The target is the 60S ribosomal protein L23 of flowering plants (Mesangiospermae).

Target sequence: MSKRGRGGSAGNKFRMSLGLPVAATINCADNTGAKNLYIISVKGIKGRLNRLPSACVGDMVMATVKKGKPDLRKKVMPAVVVRQRKPWRRKDGVFMYFEDNAGVIVNPKGEMKGSAITGPIGKECADLWPRIASAANAIV

Starting minibinder sequence: GEDLDDEDLTPEQRMEVIVAAAEKQAREAMAKNDADFMRFLIDLAEKYVNNPRPTPADKRRLRRMKREAERWLRENQ

Modelled complex:
């Protein structure tokens, strides 16, 4: 079913289509009380000089909460993308996509703030983030 | 506005929300002795000061926050 590629050293991900630019709004798939997340930057070695980068499944992003519990708004926080709508090709030739874009709130170490994830997560995310994989009900 | 993520916010209002949150959360991270989160905020500030979108005033605030955060890390690691 799922295609998983590992090329290169850092990130250990097969090249994926980058589906989530800065300013994208994505669903929050955890149980923290956030309904959605607004992507303000992408963390990591994908830096593009003088540009804010785009993200894909498995990337950690910097985000704010647009809708959700008041104590989650007015904050910047790390989040990890668990689903994307933009299709990508896996190493076995299968094209994968999800019906939505979604992320989960984490701390800078990748530990979830919530305890549960609604819906599936991409295997590319699960491979990189063991704490997130443990909270997932389905990995595809 | 009081809401960080109001769908009606202009780009300038969203930038102010981001900058104000970074400043407040840096003070909170210092109070909680949370170095990992402080490094997260430094990374955010670095990305934004190197971007043409924030105003010079936004960049000055982010640079100040970053300098204070870096000093705190040196003194409290």
């Amino acid at each position: 079913m799922s295609k998983r590629g590992r090329g290169g050293s850092a990130g250990n991900k097969f090249r994926m289509s980058l589906g989530l630019p800065v300013a994208a709004t994505i669903n929050c798939a955890d149980n923290t009380g956030a309904k959605n997340l607004y992507i303000i930057s992408v963390k990591g070695i994908k830096g593009r000089l003088n540009r804010l980068p785009s993200a894909c499944v498995g990337d950690m992003v910097m985000a704010t909460v647009k809708k959700g519990k008041p104590d989650l708004r007015k904050k910047v926080m790390p989040a990890v993308v668990v689903r994307q709508r933009k299709p990508w090709r896996r190493k076995d030739g299968v094209f994968m996509y999800f019906e939505d874009n979604a992320g989960v709130i984490v701390n800078p170490k990748g530990e979830m703030k919530g305890s549960a994830i609604t819906g599936p997560i991409g295997k590319e995310c699960a491979d990189l983030w063991p704490r997130i994989a443990s909270a997932a009900n389905a990995i595809v | 506005g009081e809401d960080l993520d109001d769908e009606d916010l202009t780009p300038e209002q969203r930038m102010e929300v981001i900058v104000a949150a970074a400043e407040k959360q840096a003070r909170e991270a210092m109070a909680k002795n949370d170095a990992d989160f402080m490094r997260f905020l430094i990374d955010l500030a670095e990305k934004y000061v190197n971007n043409p979108r924030p105003t010079p005033a936004d960049k000055r605030r982010l640079r100040r926050m970053k300098r204070e955060a870096e000093r705190w890390l040196r003194e409290n690691q």

All structures and effects described here were computed, and none was measured in an experiment.

## Mutant 1: N50R

The binder's Asn50, on helix 2, only grazed the target's own Asn50. Arginine here left the prediction essentially unchanged, and the starting sequence remained the working design. The longer side chain just brushed target Leu49, probably too marginal a contact to matter.

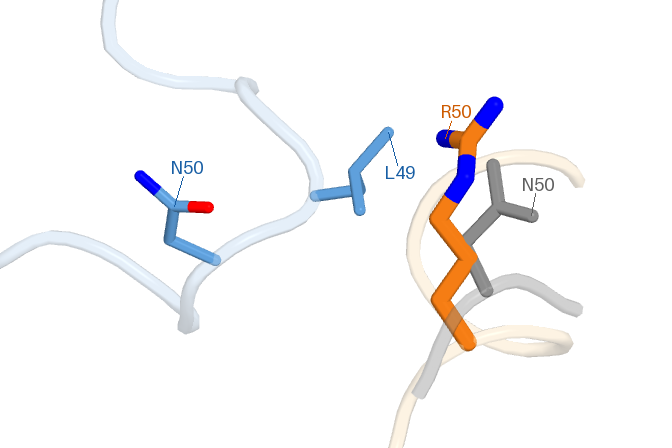
N50R beside target Leu49 and Asn50, with the old side chain in gray, the new one in orange and target residues in blue. Throughout, dashed lines are the polar contacts of just the one model drawn; the text follows the consensus of the predictions, so the two can differ.

## Mutant 2: L44D

Leu44, on binder helix 2, lay against target Ile40, Met62 and Val76. The aspartate mutant was predicted to bind worse and was dropped. Asp44 kept Met62 and hydrogen-bonded to target Ser41 but lost the other partners, while binder Phe40 shifted off target Val76 and Met77. The hydrogen bond apparently could not repay the cost of putting a carboxylate on a hydrophobic patch.

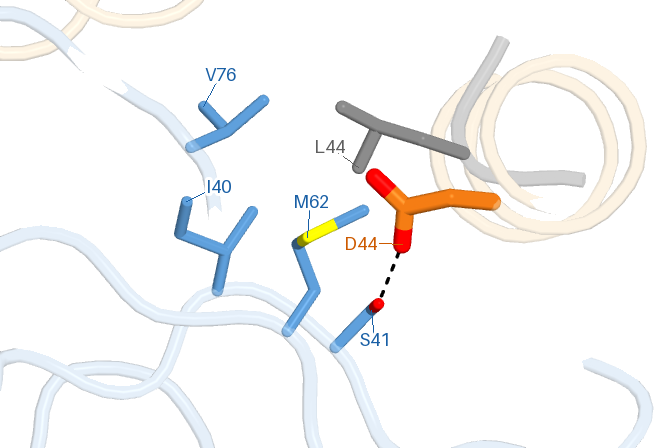
L44D with target Ile40, Ser41, Met62 and Val76.

## Mutant 3: A20D

Ala20, on binder helix 1, had no lasting contact with the target. Aspartate came out neither ahead nor behind in the prediction, so alanine stayed. The new side chain found no partner either, which suggests that this position lies outside the interface.

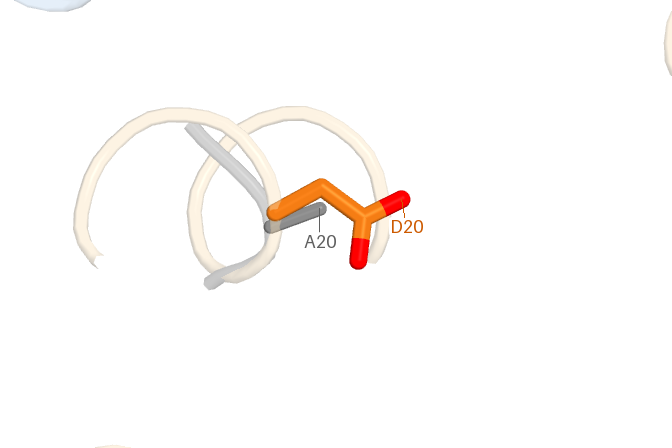
A20D, with no target residue near enough to be shown.

## Mutant 4: A21R

The next binder residue, Ala21, rested against target Lys75. Replacing it with arginine was predicted to destabilize the complex, and the substitution was not kept. Arg21 lay along target Lys74 and hydrogen-bonded to the backbone of target Arg73, but binder Tyr48 lost its hydrogen bond to the backbone of target Ile40. The extra bulk may have nudged the binder out of position.

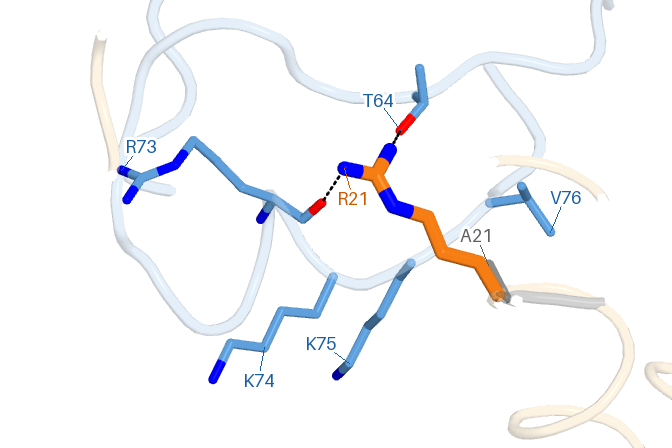
A21R among target Thr64, Arg73, Lys74, Lys75 and Val76.

## Mutant 5: V17F

Val17 of binder helix 1 made no consistent target contact. With phenylalanine, predicted binding was about the same, and valine was retained. The ring reached target Thr64 and Lys74, and binder Lys47 met target Lys43, but binder Ala21 came away from target Lys75. The gains and the loss may have cancelled.

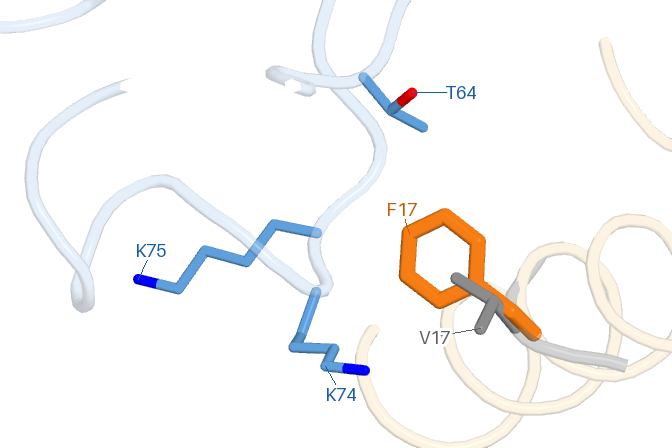
V17F near target Thr64, Lys74 and Lys75.

## Mutant 6: Q25R

Gln25, further along binder helix 1, leaned on target Lys75 and hydrogen-bonded to the backbone of target Val76. The arginine mutant came out far behind in the prediction and was discarded. It could not be placed reliably on the target, so its contacts are unknown. Arginine probably fitted the backbone hydrogen bond poorly, and it would also bring positive charge toward target Arg73, Lys74 and Lys75.

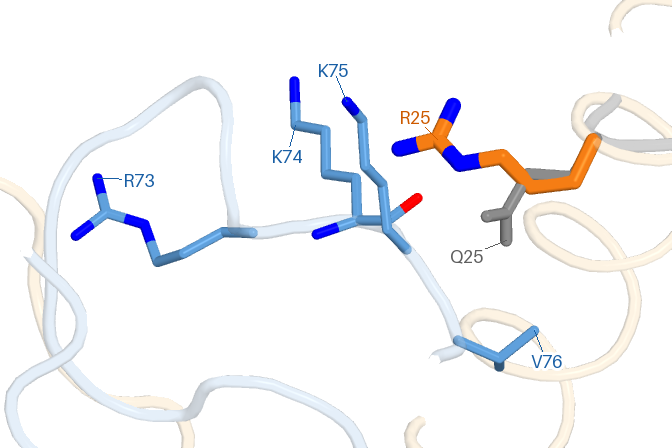
Q25R superimposed on the working design's pose, with target Arg73, Lys74, Lys75 and Val76.

## Mutant 7: F40W

Phe40, on binder helix 2, covered target Met62, Val76, Met77 and Pro78. Tryptophan made no appreciable difference to the prediction and was not adopted. The indole kept those partners and added target Pro108, which binder Asp36 gave up, while binder Lys47 settled against target Val42, Lys43 and Met62. This nonpolar surface seems to have room for a larger ring without rewarding it.

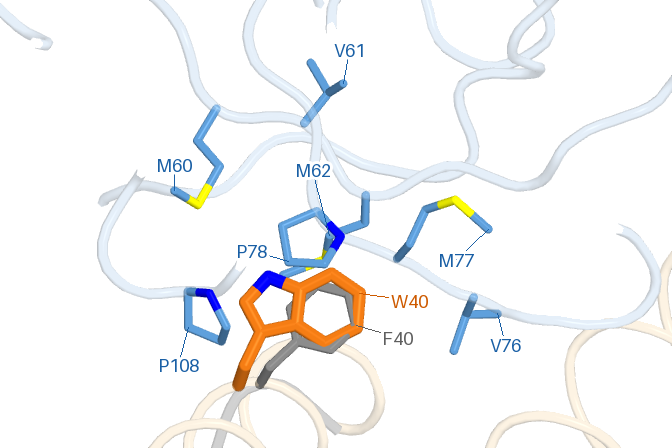
F40W with target residues including Met62, Val76, Met77, Pro78 and Pro108.

## Mutant 8: Q25W

Binder Gln25, the partner of target Lys75 and the Val76 backbone, was next replaced by tryptophan. Predicted binding was far worse, and glutamine stayed. Again no dependable arrangement of the complex emerged. Since tryptophan is neutral, charge alone cannot explain both results; more likely, neither large side chain could reproduce the fit of the glutamine amide against the backbone.

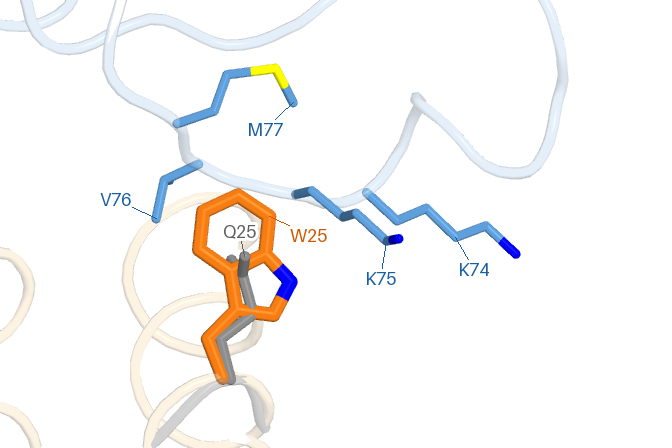
Q25W overlaid on the working design's pose, with target Lys74, Lys75, Val76 and Met77.

## Mutant 9: L41F

Leu41 of binder helix 2 made only glancing contact with target Val76. Phenylalanine was predicted to destabilize the complex severely and was rejected. The ring had no stable target contact, and binder Leu44 lost touch with Val76. These small changes hardly explain so large an effect; perhaps the ring disturbed the packing between the binder's own helices.

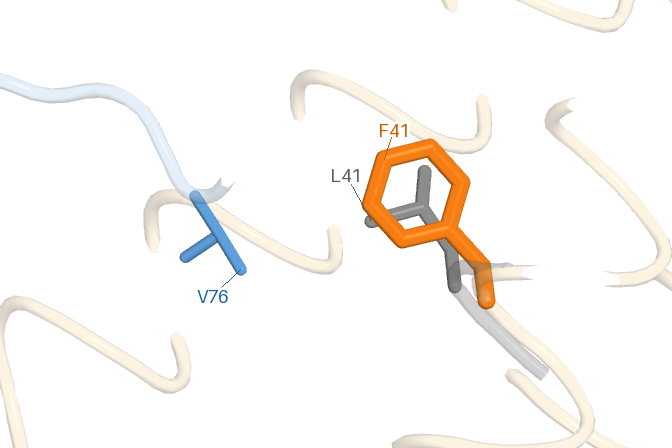
L41F next to target Val76.

## Mutant 10: L44K

Lysine replaced binder Leu44, which had sat on target Ile40, Met62 and Val76. This mutant fell far behind in the prediction, so leucine was kept. No trustworthy binding geometry was found. Together with the aspartate result, this suggests that the patch needs a nonpolar partner and takes poorly to a charge of either sign.

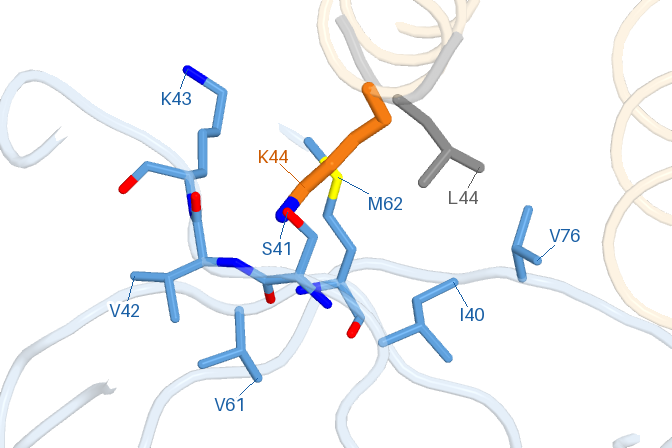
L44K placed on the working design's pose, with target residues including Ile40, Met62 and Val76.

## Mutant 11: D43E

Asp43, on binder helix 2, touched target Met62. The glutamate mutant was predicted to bind better and became the working design. Glu43 still met Met62, but it also formed a salt bridge with target Lys43 and a hydrogen bond to the backbone of target Gly44. Binder Lys47 gained a hydrogen bond to the backbone of target Val42 as well. The extra methylene probably carried the same charge out to partners that aspartate could not reach.

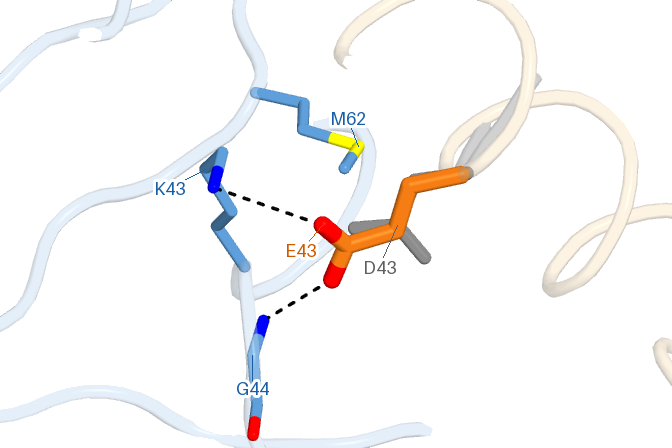
D43E with target Lys43, Gly44 and Met62.

## Mutant 12: R53V

Arg53, in the binder loop after helix 2, lightly skimmed target Val22, Ala23, Tyr38 and Leu52. Valine put the design far behind in the prediction and was not carried forward. The mutant had no well-defined position on the target. Such light contacts do not account for the loss, though arginine may have supported the loop in a way that a short, β-branched residue could not.

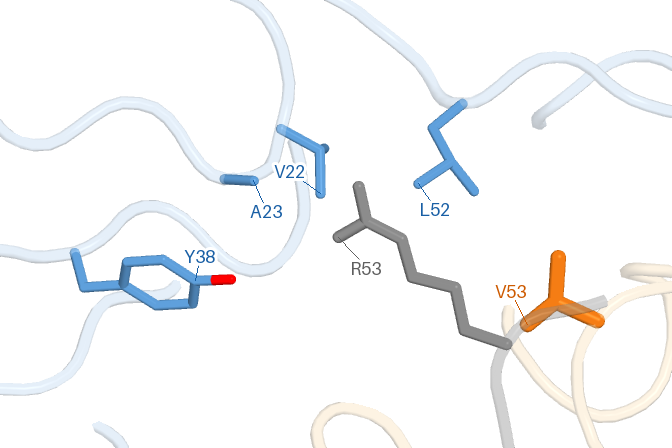
R53V near target Val22, Ala23, Tyr38 and Leu52.

## Mutant 13: A21M

Binder Ala21, whose methyl group met target Lys75, was changed to methionine. The substitution was predicted to destabilize the complex greatly, and alanine remained. The binder could not be positioned with any certainty. As both a charged and a nonpolar long side chain fared badly here, lack of space is the likeliest explanation.

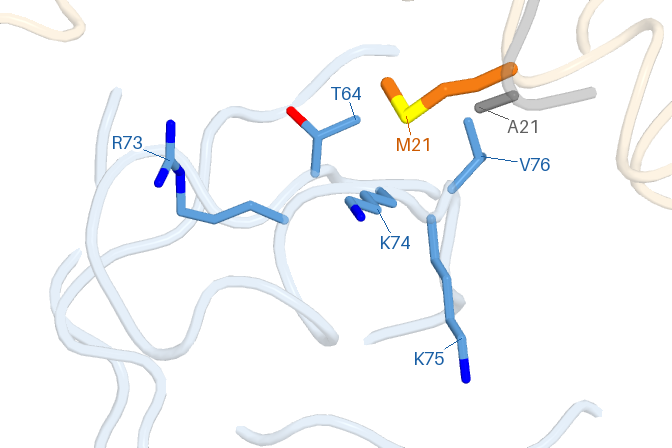
A21M among target Thr64, Arg73, Lys74, Lys75 and Val76.

## Mutant 14: P54A

Pro54, a binder loop residue, had no persistent contact with the target. Alanine came out ahead in the prediction and joined D43E in the working design. Ala54 did not engage the target either, but a distant salt bridge seen in the starting design, from binder Glu7 to target Lys67, reappeared. Local contacts offer no explanation; releasing proline's backbone constraint may have let the binder settle differently.

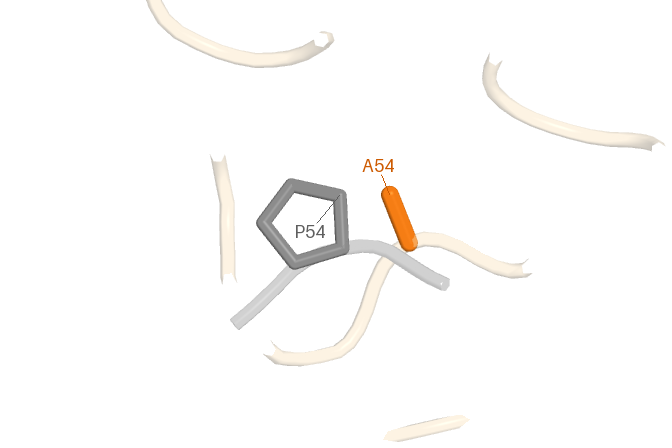
P54A, with no target residue close enough to be drawn.

## Mutant 15: D36Q

Asp36, early in binder helix 2, touched target Pro108 and formed a salt bridge with target Lys109. With glutamine the binder was predicted to bind worse, so aspartate stayed. Gln36 kept Pro108 but no longer engaged Lys109. Binder Phe37 and Phe40 picked up target Pro78 and Met60 respectively, yet Phe40 left target Val76 and Met77, and binder Glu43 left target Met62. Losing the hold on Lys109 may have let the helix slide.

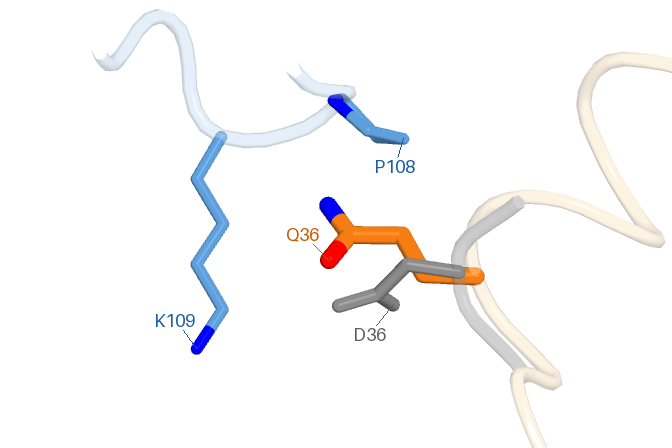
D36Q beside target Pro108 and Lys109.

## Mutant 16: Y48L

In the working design, Tyr48 of binder helix 2 lay against target Ile40. Leucine was predicted to stabilize the complex and was carried forward with D43E and P54A. Leu48 touched the same isoleucine, so the contacts alone do not explain the gain. Tyrosine's earlier hydrogen bond to the Ile40 backbone was already absent, and a compact aliphatic side chain may have better suited what was now a purely hydrophobic contact.

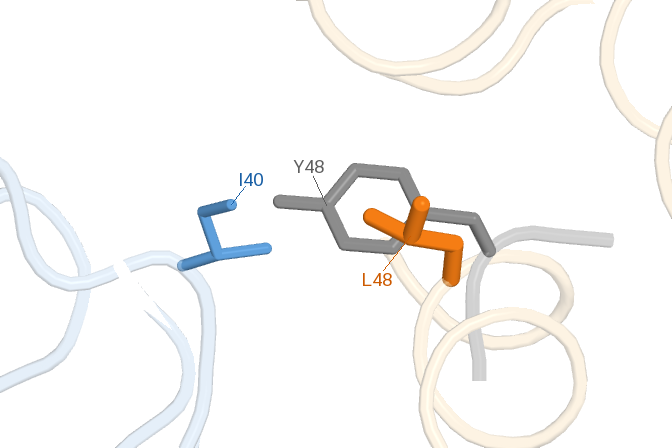
Y48L against target Ile40.

## Mutant 17: N50R

Arginine was tried again at binder Asn50, which by now rested on target Leu49. The mutant came out level with the working design in the prediction and was not kept. Arg50 exchanged the Leu49 contact for a hydrogen bond to the backbone of target Gly47, apparently an even trade.

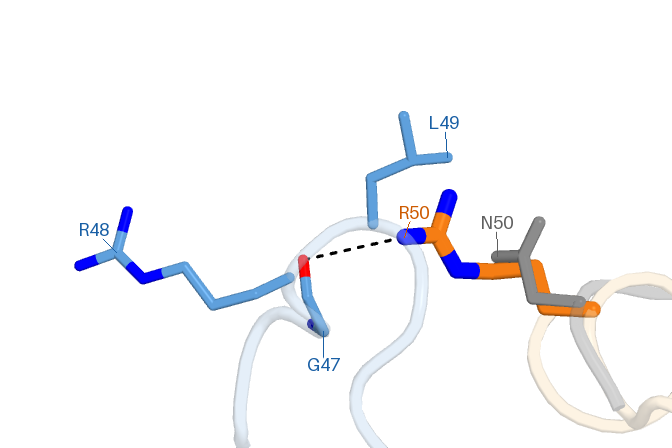
N50R with target Gly47, Arg48 and Leu49.

## Mutant 18: D36L

Leucine replaced binder Asp36, the neighbor of target Pro108 and salt-bridge partner of target Lys109. Predicted binding hardly moved, and the working design kept aspartate. Leu36 could form no salt bridge but lay against both residues. Set beside the glutamine result, this suggests that what matters is engaging Lys109, whether through its charge or through the aliphatic part of its side chain.

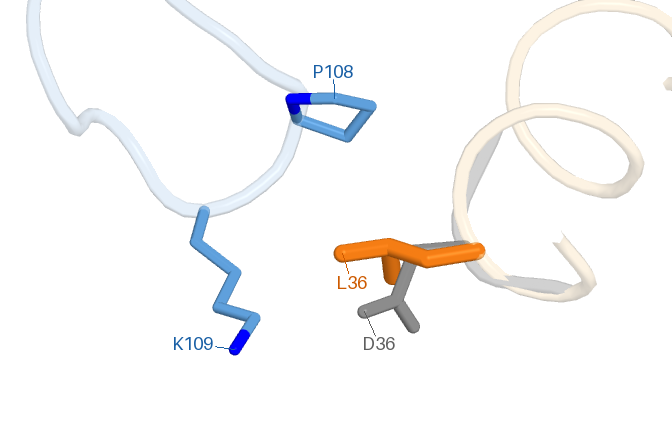
D36L beside target Pro108 and Lys109.

## Mutant 19: N50D

Binder Asn50, still against target Leu49, was changed to aspartate. The substitution was predicted neither to stabilize nor to destabilize the complex appreciably, so asparagine stayed. Asp50 had no regular target contact. With neutral, positive and negative side chains all faring alike, this position probably contributes little.

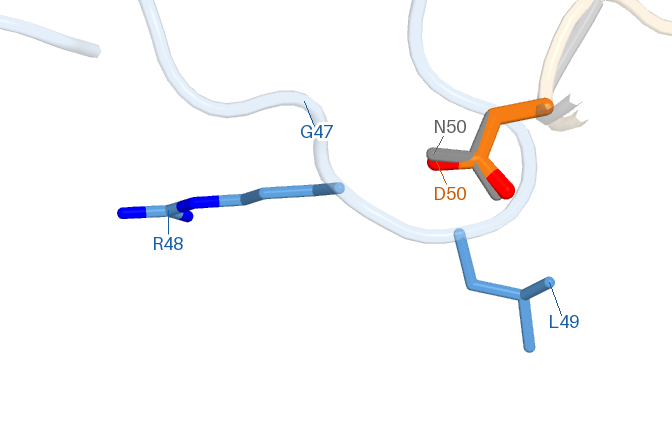
N50D with target Gly47, Arg48 and Leu49.

## The final design and what the target favors

The best design carried D43E/Y48L/P54A. It was predicted to bind far better than the starting sequence, and its interface was modelled with confidence.

Final sequence: GEDLDDEDLTPEQRMEVIVAAAEKQAREAMAKNDADFMRFLIELAEKLVNNPRATPADKRRLRRMKREAERWLRENQ

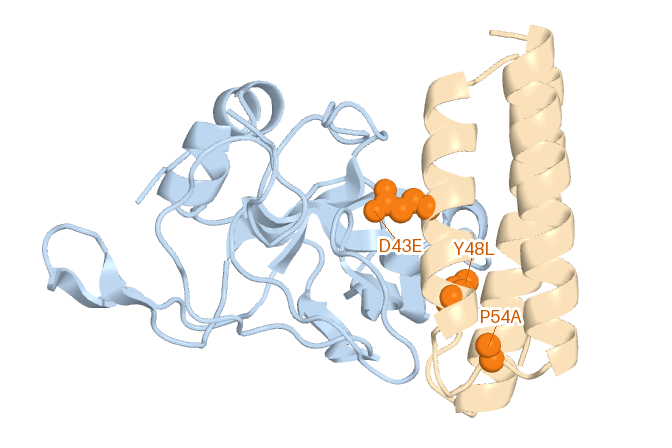
The whole final complex, with the target in pale blue, the binder in pale orange and the side chains of D43E/Y48L/P54A as orange spheres.

The predictions favor a nonpolar face on binder helix 2, laid across target Ile40, Met62, Val76, Met77 and Pro78. That face calls for an aromatic ring at binder position 40, either phenylalanine or tryptophan, and leucines at 44 and 48. Binder Ile18 and Phe37 extended the packing onto target Ile40 and Pro108, although neither was varied.

Around that center, the predictions favor polar side chains of suitable reach: glutamine at binder position 25 for the backbone of target Val76, and glutamate at 43 for target Lys43 and Gly44. Binder position 36 did best when it engaged target Lys109, as aspartate and leucine both did. In the binder's loop, arginine was preferred to valine at 53 and alanine to proline at 54, for reasons the contacts leave open.

The predictions argue against a charge at binder position 44, long side chains at 21, bulky replacements at 25 and phenylalanine in place of leucine at 41. Binder positions 17, 20 and 50 were indifferent to what was tried, even when a substitution made new contacts with the target.